# Reading a nanobody's interface with TuaH

The nanobody covered a surface of loops and helices on TuaH, a teichuronic acid biosynthesis glycosyltransferase from Pseudomonadota. Aromatic and aliphatic side chains lay there among charged groups. All structures and binding outcomes described here were computed, not measured.

Target sequence: MLVVGKPSALAGLLLQRLPHCPSLYDAMDDFPAFYTGFSRASLARWERLIAQRVDVIWASSSGINAQWRGYRDDVHLVHNGLDLAAVLGIQPAPTSSTRKVFGYVGTMAFWFDWGWVAALALARPHDEIRLIGPVFEPAAHQLPPNVVLLPACDHGAALQAMAEFDVGLIPFKPNVLTASVDPIKYYEYRALALPVISTDFGEMHCRSDLPGVFISHSLTDLAALAEAALCCERDADEAHAFALQHSWEARFDATKLHS

Starting nanobody: EVQLVESGGGLVQPGGSLRLSCAASGFSSYRIYWIGWVRRAPGKGEELVARILEGYGDTYYADSVKGRFTISADISKNTAYLQMNSLRVEDTAVYYCARGSFYNIEDNPFDIWGQGTLVTVSS

Modelled complex:
């Protein structure tokens, strides 16, 4: 099967030369939106040509799905999925002390909202804000003392570290780059029965009414939002069902990748 | 695949200037979120020196280079530049051009790297 992950002239030529090979366009981003001027027009043209030739289009977000419905009927909304085996291998951590942990595991680069994290830390001065992963763009200002930075770890250790959180965080800047993002961390936190506090971006915008999801729209409501998340009951059976439903295995079964 | 080619490195005296260039070559219909310069001094880890968000002009500079270095991009030439002014001995390093992939916006900000160009600042 030929999987096209980005629009390009090479991808277009491969589709032309391999017409009998089953093909998929994995539309995970609004690719033309990340370019300007002449390059944006060229990529949009190639993207349309690829979209007309592939057997199936997967759209990773509701916005991308709506964009492609005007081109074809055979477009499937396929959100990001879990590595089920990795999640099921995680040992539950004991519920911790009176000091709560609001945690994030991942890269801290230009999409990471340090100002939002600092505001949460100030709203919860007696709790820990635990950030695990590489820092490519550090905070512009000194962070509150309850913000703890820890080094990167491998994927298995990262999942185990998430299990030690009381609340999972997705503190990404709402902008054009994050507008098409379906964050894998949402699925990982919920599969581990963690309540999630997220900024209002991408697919998280569509999840405001879902169980265990708390969407921040301003810095002034963080204290109330944090308290609501901490009061959220953690249900191991619900988390297990969520993990089964949102695995990559379930994603592939639902899309019926047969051609 | 896209290759990144750095140029403009060399030997310069303290207080001098250099301009590094990073050109994409090979298959050119490549999506670019951002492009940056990462340096590695002998015996030290990597430091993100500067980064520009392609098409939006949003920039980042390490505190060690703010006010001295300027990153820019010429979209029509598919080339990024690092103007390095008021160079100091501690700026001596191998400078790598790097680009971000749209696949892993959450994970790795850079996944395509150049070969590096040596900048030496000494009297």
């Amino acid at each position: 099967m030929l999987v096209v992950g980005k629009p390009s002239a090479l991808a277009g030529l491969l589709l032309q030369r391999l017409p009998h090979c089953p093909s998929l366009y994995d539309a995970m981003d609004d690719f033309p939106a990340f370019y300007t001027g002449f390059s944006r027009a060229s990529l949009a043209r190639w993207e349309r040509l690829i979209a007309q030739r592939v057997d199936v289009i997967w759209a990773s977000s509701s916005g991308i799905n709506a964009q492609w419905r005007g081109y074809r009927d055979d477009v499937h909304l396929v959100h990001n999925g879990l590595d089920l085996a990795a999640v099921l291998g995680i040992q539950p951590a004991p519920t911790s002390s009176t000091r709560k942990v609001f945690g994030y595991v991942g890269t801290m680069a230009f999409w990471f909202d340090w100002g939002w994290v600092a505001a949460l830390a100030l709203a919860r001065p007696h709790d820990e804000i635990r950030l695990i992963g590489p820092v490519f763009e550090p905070a512009a200002h000194q962070l509150p003392p309850n913000v703890v930075l820890l080094p990167a770890c491998d994927h298995g250790a990262a999942l185990q570290a998430m299990a030690e959180f009381d609340v999972g965080l997705i503190p990404f800047k709402p902008n054009v780059l994050t507008a098409s993002v379906d964050p894998i961390k949402y699925y990982e936190y919920r599969a581990l029965a963690l309540p999630v506090i997220s900024t209002d971006f991408g697919e998280m915008h569509c999840r405001s009414d879902l169980p265990g999801v708390f969407i921040s729209h301003s810095l002034t409501d963080l204290a109330a939002l944090a308290e609501a998340a901490l009061c959220c009951e953690r249900d191991a059976d619900e988390a297990h069902a969520f993990a089964l439903q949102h695995s990559w295995e379930a994603r592939f079964d639902a899309t019926k990748l047969h051609s | 695949e896209v290759q990144l080619v750095e140029s403009g490195g060399g030997l310069v005296q303290p207080g001098g200037s250099l301009r590094l260039s990073c050109a994409a070559s090979g298959f050119s219909s490549y999506r670019i979120y951002w492009i940056g310069w990462v340096r590695r001094a002998p015996g030290k880890g990597e430091e993100l020196v500067a980064r520009i968000l392609e098409g939006y002009g949003d920039t980042y500079y390490a505190d060690s280079v703010k006010g001295r270095f300027t990153i820019s991009a010429d979209i029509s030439k598919n080339t990024a530049y690092l103007q390095m002014n008021s160079l100091r001995v501690e700026d001596t390093a191998v400078y790598y051009c790097a680009r971000g992939s749209f696949y892993n916006i959450e994970d790795n900000p850079f996944d395509i790297w150049g070969q590096g160009t040596l900048v030496t600042v000494s009297s």

Numbering is sequential along each chain and follows no antibody scheme. Each mutant was made from the running best, initially the starting nanobody, and compared with it.

## 1. Y103G

Binder Y103, in the binding loop CDR3, only grazed target K6 and M28. The predicted verdict on Y103G was improved binding, and it became the running best. Glycine made no lasting contact, but the pose shifted and binder F102 reached target L177. Removing a bulky, little-used ring may have let the loop settle.

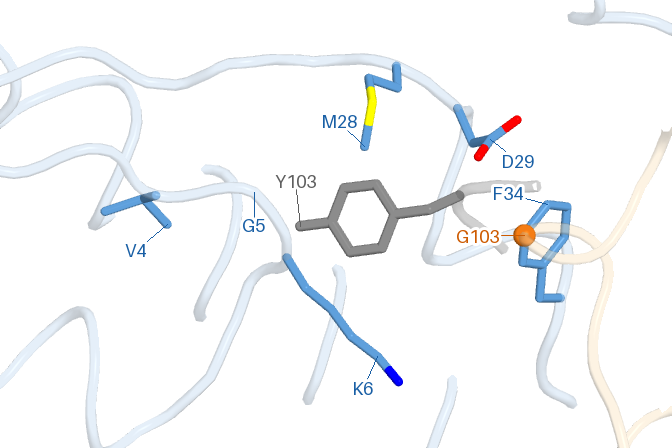
Y103G is shown with the old side chain gray, the new residue orange and target residues, including K6, M28 and F34, blue. Here and below, any dashes link polar atoms that lie close in one sampled model; only those that persist from model to model count as bonds in the text.

## 2. G57D

Binder G57, in CDR2, had no stable contact with the target. With G57D, predicted binding held steady, and the edit was not kept. Aspartate also found no partner, which probably explains the tolerance, although a shifted pose brought binder Y30 against target Y35.

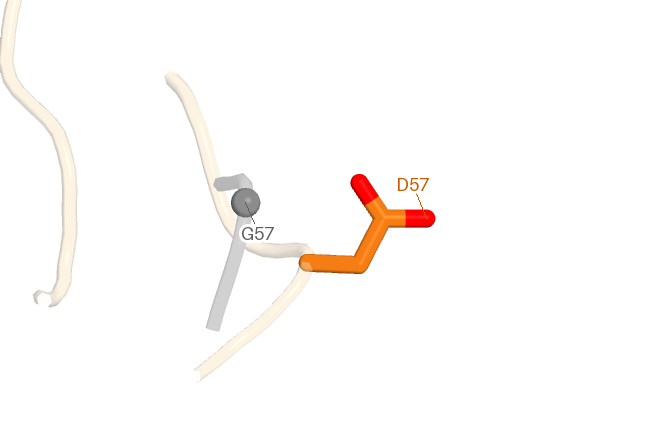
G57D is shown with no target residue near enough to draw.

## 3. N108S

Binder N108, in CDR3, brushed target F136. For the N108S variant, binding was expected to be far weaker than the running best's. Serine skimmed target T107 and W111 in an altered pose. Such light contacts did not explain so large a loss.

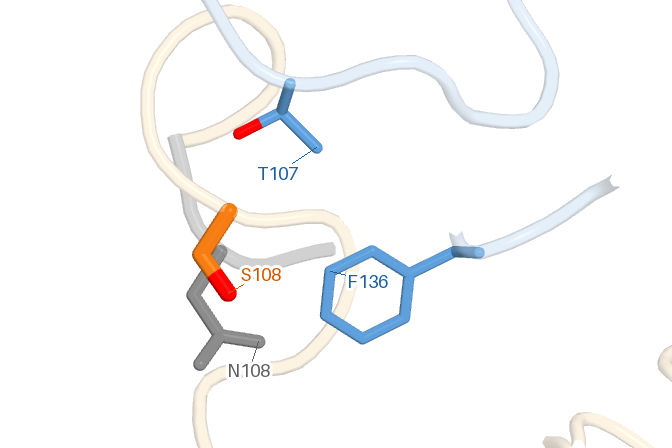
N108S is shown beside target T107 and F136.

## 4. P109V

Binder P109, in CDR3, nestled among target A109, F110, W111 and F136. The computed verdict on P109V was reduced binding. The pose moved, and valine retained only F136 of those partners. Proline's rigid ring probably shaped the loop while fitting against the aromatic cluster.

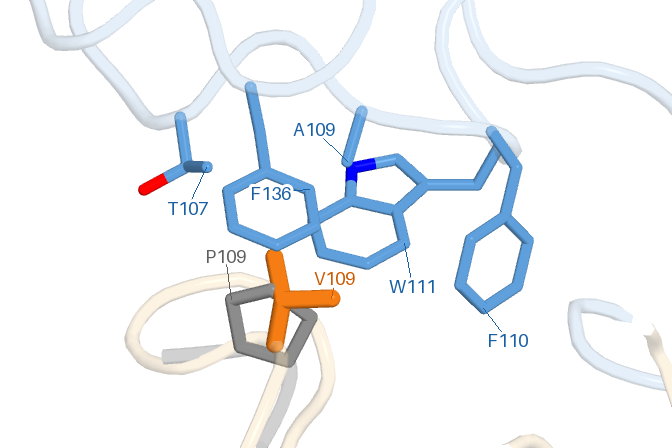
P109V is shown with target T107, A109, F110, W111 and F136.

## 5. I105L

Binder I105, in CDR3, rested against target W111 and V181. With I105L, predicted binding weakened sharply, and the nanobody could not be placed reliably. Leucine is similarly hydrophobic but branches farther from the backbone, so shape appeared to matter.

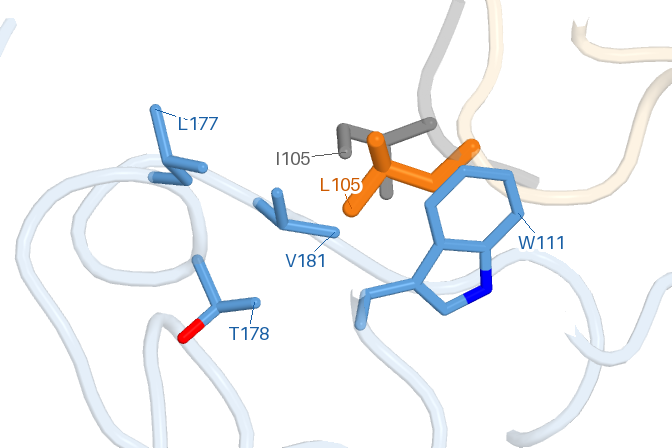
I105L is shown near target W111, L177 and V181.

## 6. I105P

The same isoleucine, lying against target W111 and V181, was changed to proline. For the I105P variant, binding was expected to be weaker than the running best's. Proline kept both contacts and added a backbone hydrogen bond to W111, so the contacts did not account for the decline. Its constrained backbone may have carried a cost.

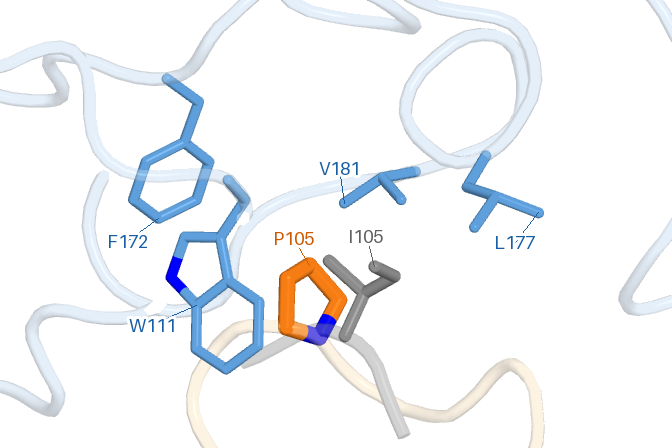
I105P is shown with target W111, F172, L177 and V181.

## 7. R51F

Binder R51, in CDR2, lay against target F110 and formed a salt bridge with target E137, though near the like charge of target K173. The predicted verdict on R51F was greatly reduced binding. No dependable pose emerged. Phenylalanine could not supply the salt bridge, a likely reason for the loss.

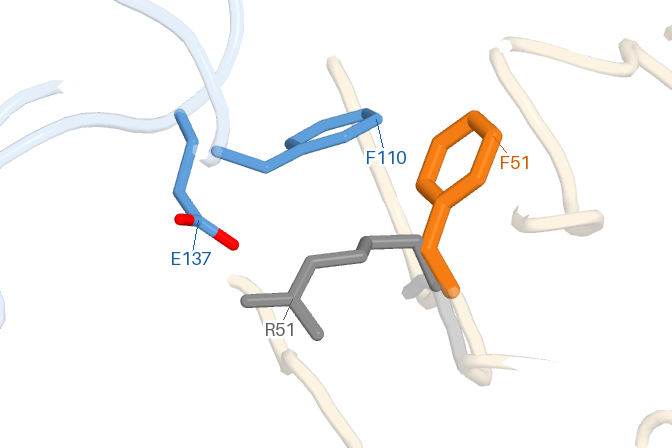
R51F is overlaid on the earlier pose beside target F110 and E137.

## 8. F102Y

Binder F102, in CDR3, touched target F34, V176 and L177. With F102Y, modelled binding stayed about level, and phenylalanine was retained. Tyrosine touched only F34 in a shifted pose, suggesting that this aromatic contact mattered more than the other two.

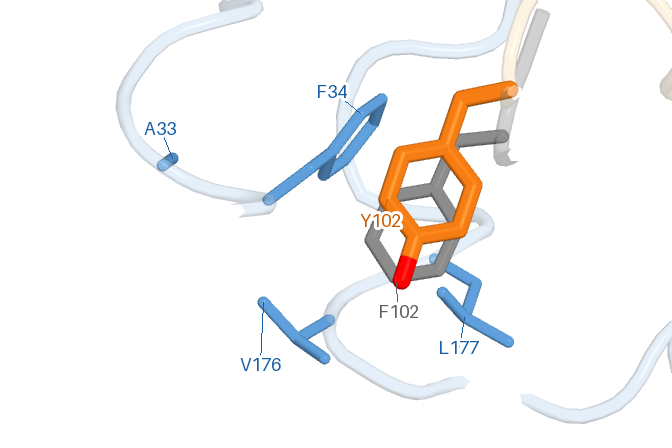
F102Y is shown with target A33, F34, V176 and L177.

## 9. R51S

Binder R51, the partner of target F110 and E137, was shortened to serine. For the R51S variant, binding was expected to be far weaker than the running best's. Its placement was uncertain. Neither an aromatic nor a small polar residue had replaced arginine, which suggested a need for both reach and positive charge.

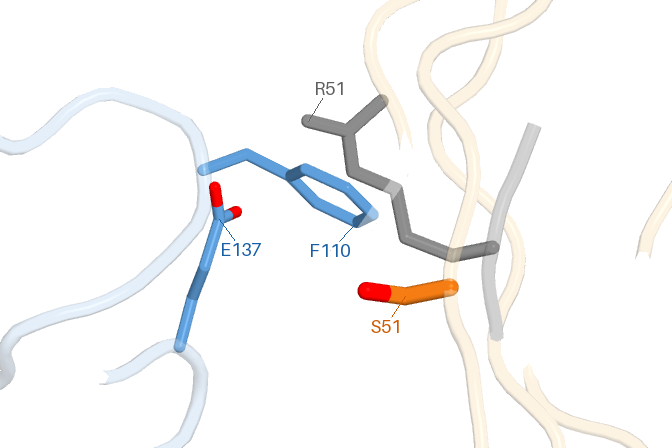
R51S is shown beside target F110 and E137.

## 10. E106L

Binder E106, in CDR3, lay against target F172 and P183, hydrogen-bonded to the backbone of target I184 and formed a salt bridge with target K185. The computed verdict on E106L was greatly reduced binding. The mutant had no trustworthy pose, plausibly because leucine could make neither polar interaction.

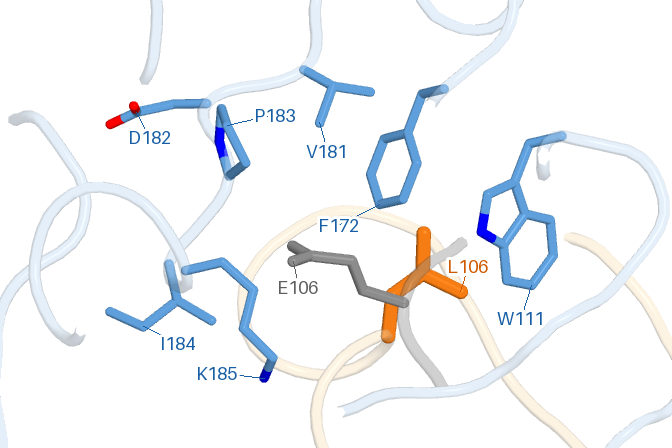
E106L is shown near target F172, P183, I184 and K185.

## 11. E106Y

Tyrosine replaced the same glutamate, which engaged target F172, P183, I184 and K185. With E106Y, predicted binding fell steeply, and the complex was again poorly defined. A hydroxyl on a bulky, neutral ring was apparently no substitute for a carboxylate.

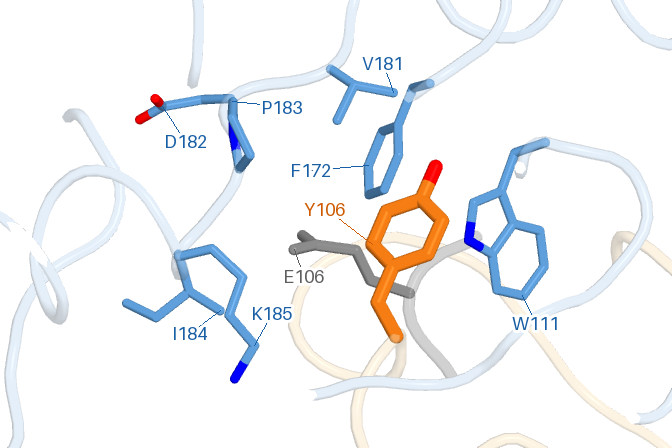
E106Y is shown near target F172, P183, I184 and K185.

## 12. I105V

Binder I105, against target W111 and V181, was trimmed to valine. For the I105V variant, binding was expected to be on par with the running best's, and isoleucine stayed. Valine preserved both contacts. Unlike leucine and proline, it shares isoleucine's branch at the beta carbon, which may be what this site required.

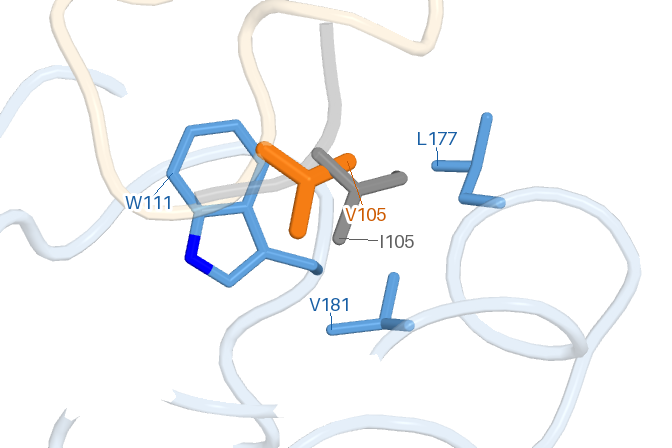
I105V is shown with target W111, L177 and V181.

## 13. R31G

Binder R31, in CDR1, leaned on target Y35. The predicted verdict on R31G was improved binding, and the edit joined Y103G in the running best. Glycine had no persistent contact in this mutant. The pose changed, bringing binder I32, L53 and F102 against target L177, F110 and S180, respectively, while binder W34 and F102 left L177. The gain may have come from this rearrangement.

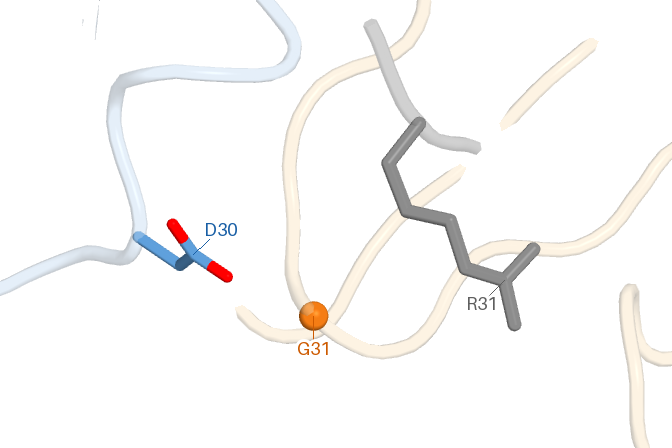
R31G is shown near target D30, with the old binder overlaid on the new pose.

## 14. S101H

Binder S101, in CDR3, sat against target F34. With S101H, modelled binding weakened greatly. Histidine found no steady partner, and the pose shifted. Binder Y30 reached target G5 and D26, but binder I32 lost target L177 and binder F102 lost target S180 and V181. The larger ring probably did not fit where serine had.

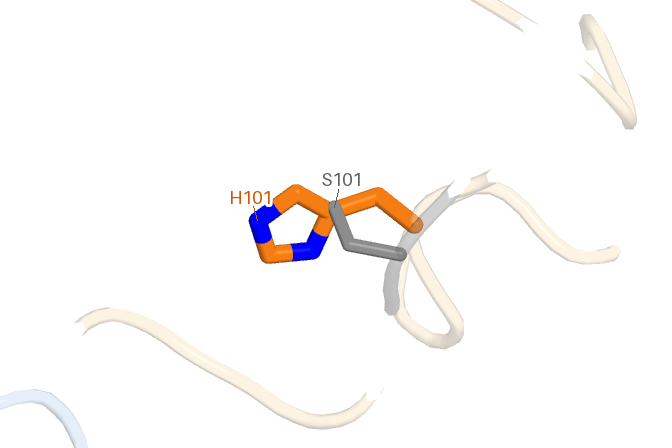
S101H is shown with the old binder overlaid on the new pose and no target residue near enough to draw.

## 15. L53I

Binder L53, in CDR2, contacted target F110 and L177. For the L53I variant, binding was expected to be stronger than the running best's, and the edit was carried forward. Isoleucine kept both partners. In the adjusted pose, binder Y30, framework L48 and Y56 gained contacts with target L43, F136 and L177, respectively, while binder I32 lost L177. Moving the branch may have seated the surrounding surface better.

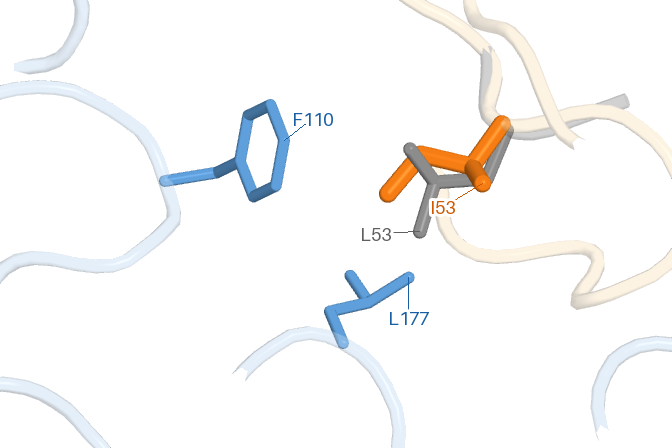
L53I is shown beside target F110 and L177, with the old binder overlaid on the new pose.

## 16. N108P

Binder N108 now made glancing contact with target T107 and F136. The computed verdict on N108P was greatly reduced binding. Proline still grazed T107, and the contacts again offered little explanation. Since serine had also fared poorly, asparagine may have supported the loop's own conformation.

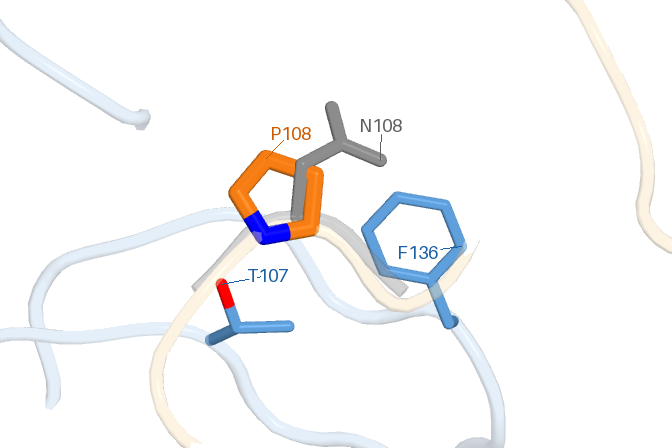
N108P is shown beside target T107 and F136.

## 17. E106F

Binder E106 now touched target F172, P183, I184 and K185, hydrogen-bonding to the backbone of the last two. With E106F, predicted binding dropped sharply. In a shifted pose, phenylalanine touched the first three but lost K185 and the hydrogen bonds. As with leucine and tyrosine, the missing carboxylate was the likely cause.

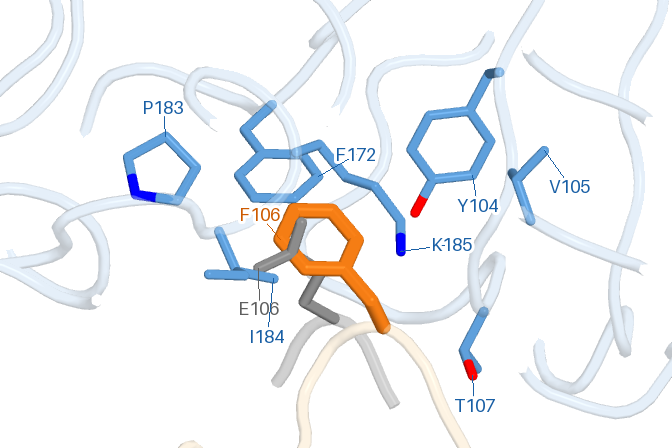
E106F is shown with target residues including F172, P183, I184 and K185.

## The overall best

The best design combined Y103G, R31G and L53I. It was predicted to bind far better than the start, with moderate confidence in the modelled interface.

Final nanobody: EVQLVESGGGLVQPGGSLRLSCAASGFSSYGIYWIGWVRRAPGKGEELVARIIEGYGDTYYADSVKGRFTISADISKNTAYLQMNSLRVEDTAVYYCARGSFGNIEDNPFDIWGQGTLVTVSS

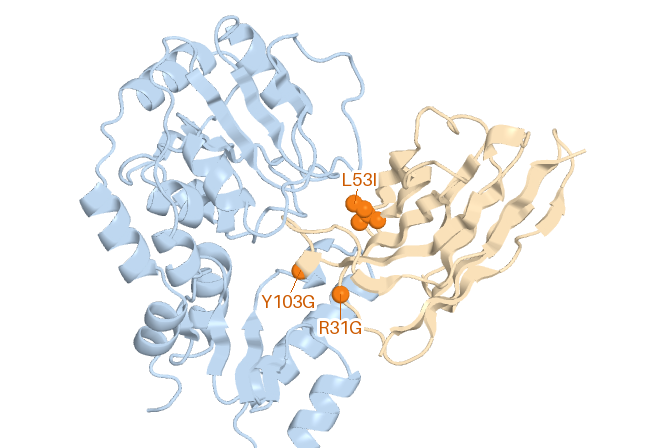
The final complex is shown with the target pale blue, the binder pale orange and the side chains that differ from the start as orange spheres.

## What this target wanted from a binder

The predictions favored two charged anchors on the binder: arginine at 51, paired with target E137, and glutamate at 106, bonded to the backbone of target I184 and K185. Every neutral replacement tried at either position was very costly.

At the hydrophobic contacts, they favored particular shapes. These were isoleucine at binder 53 against target F110 and L177, isoleucine or valine at binder 105 against target W111 and V181, and proline at binder 109 against target A109, W111 and F136. Either phenylalanine or tyrosine served at binder 102, beside target F34.

Elsewhere on the binder, the predictions favored glycine over the original large side chains at 31 and 103. They argued against histidine in place of the small S101, against leucine or proline at 105, and against replacing N108, even though it hardly met the target.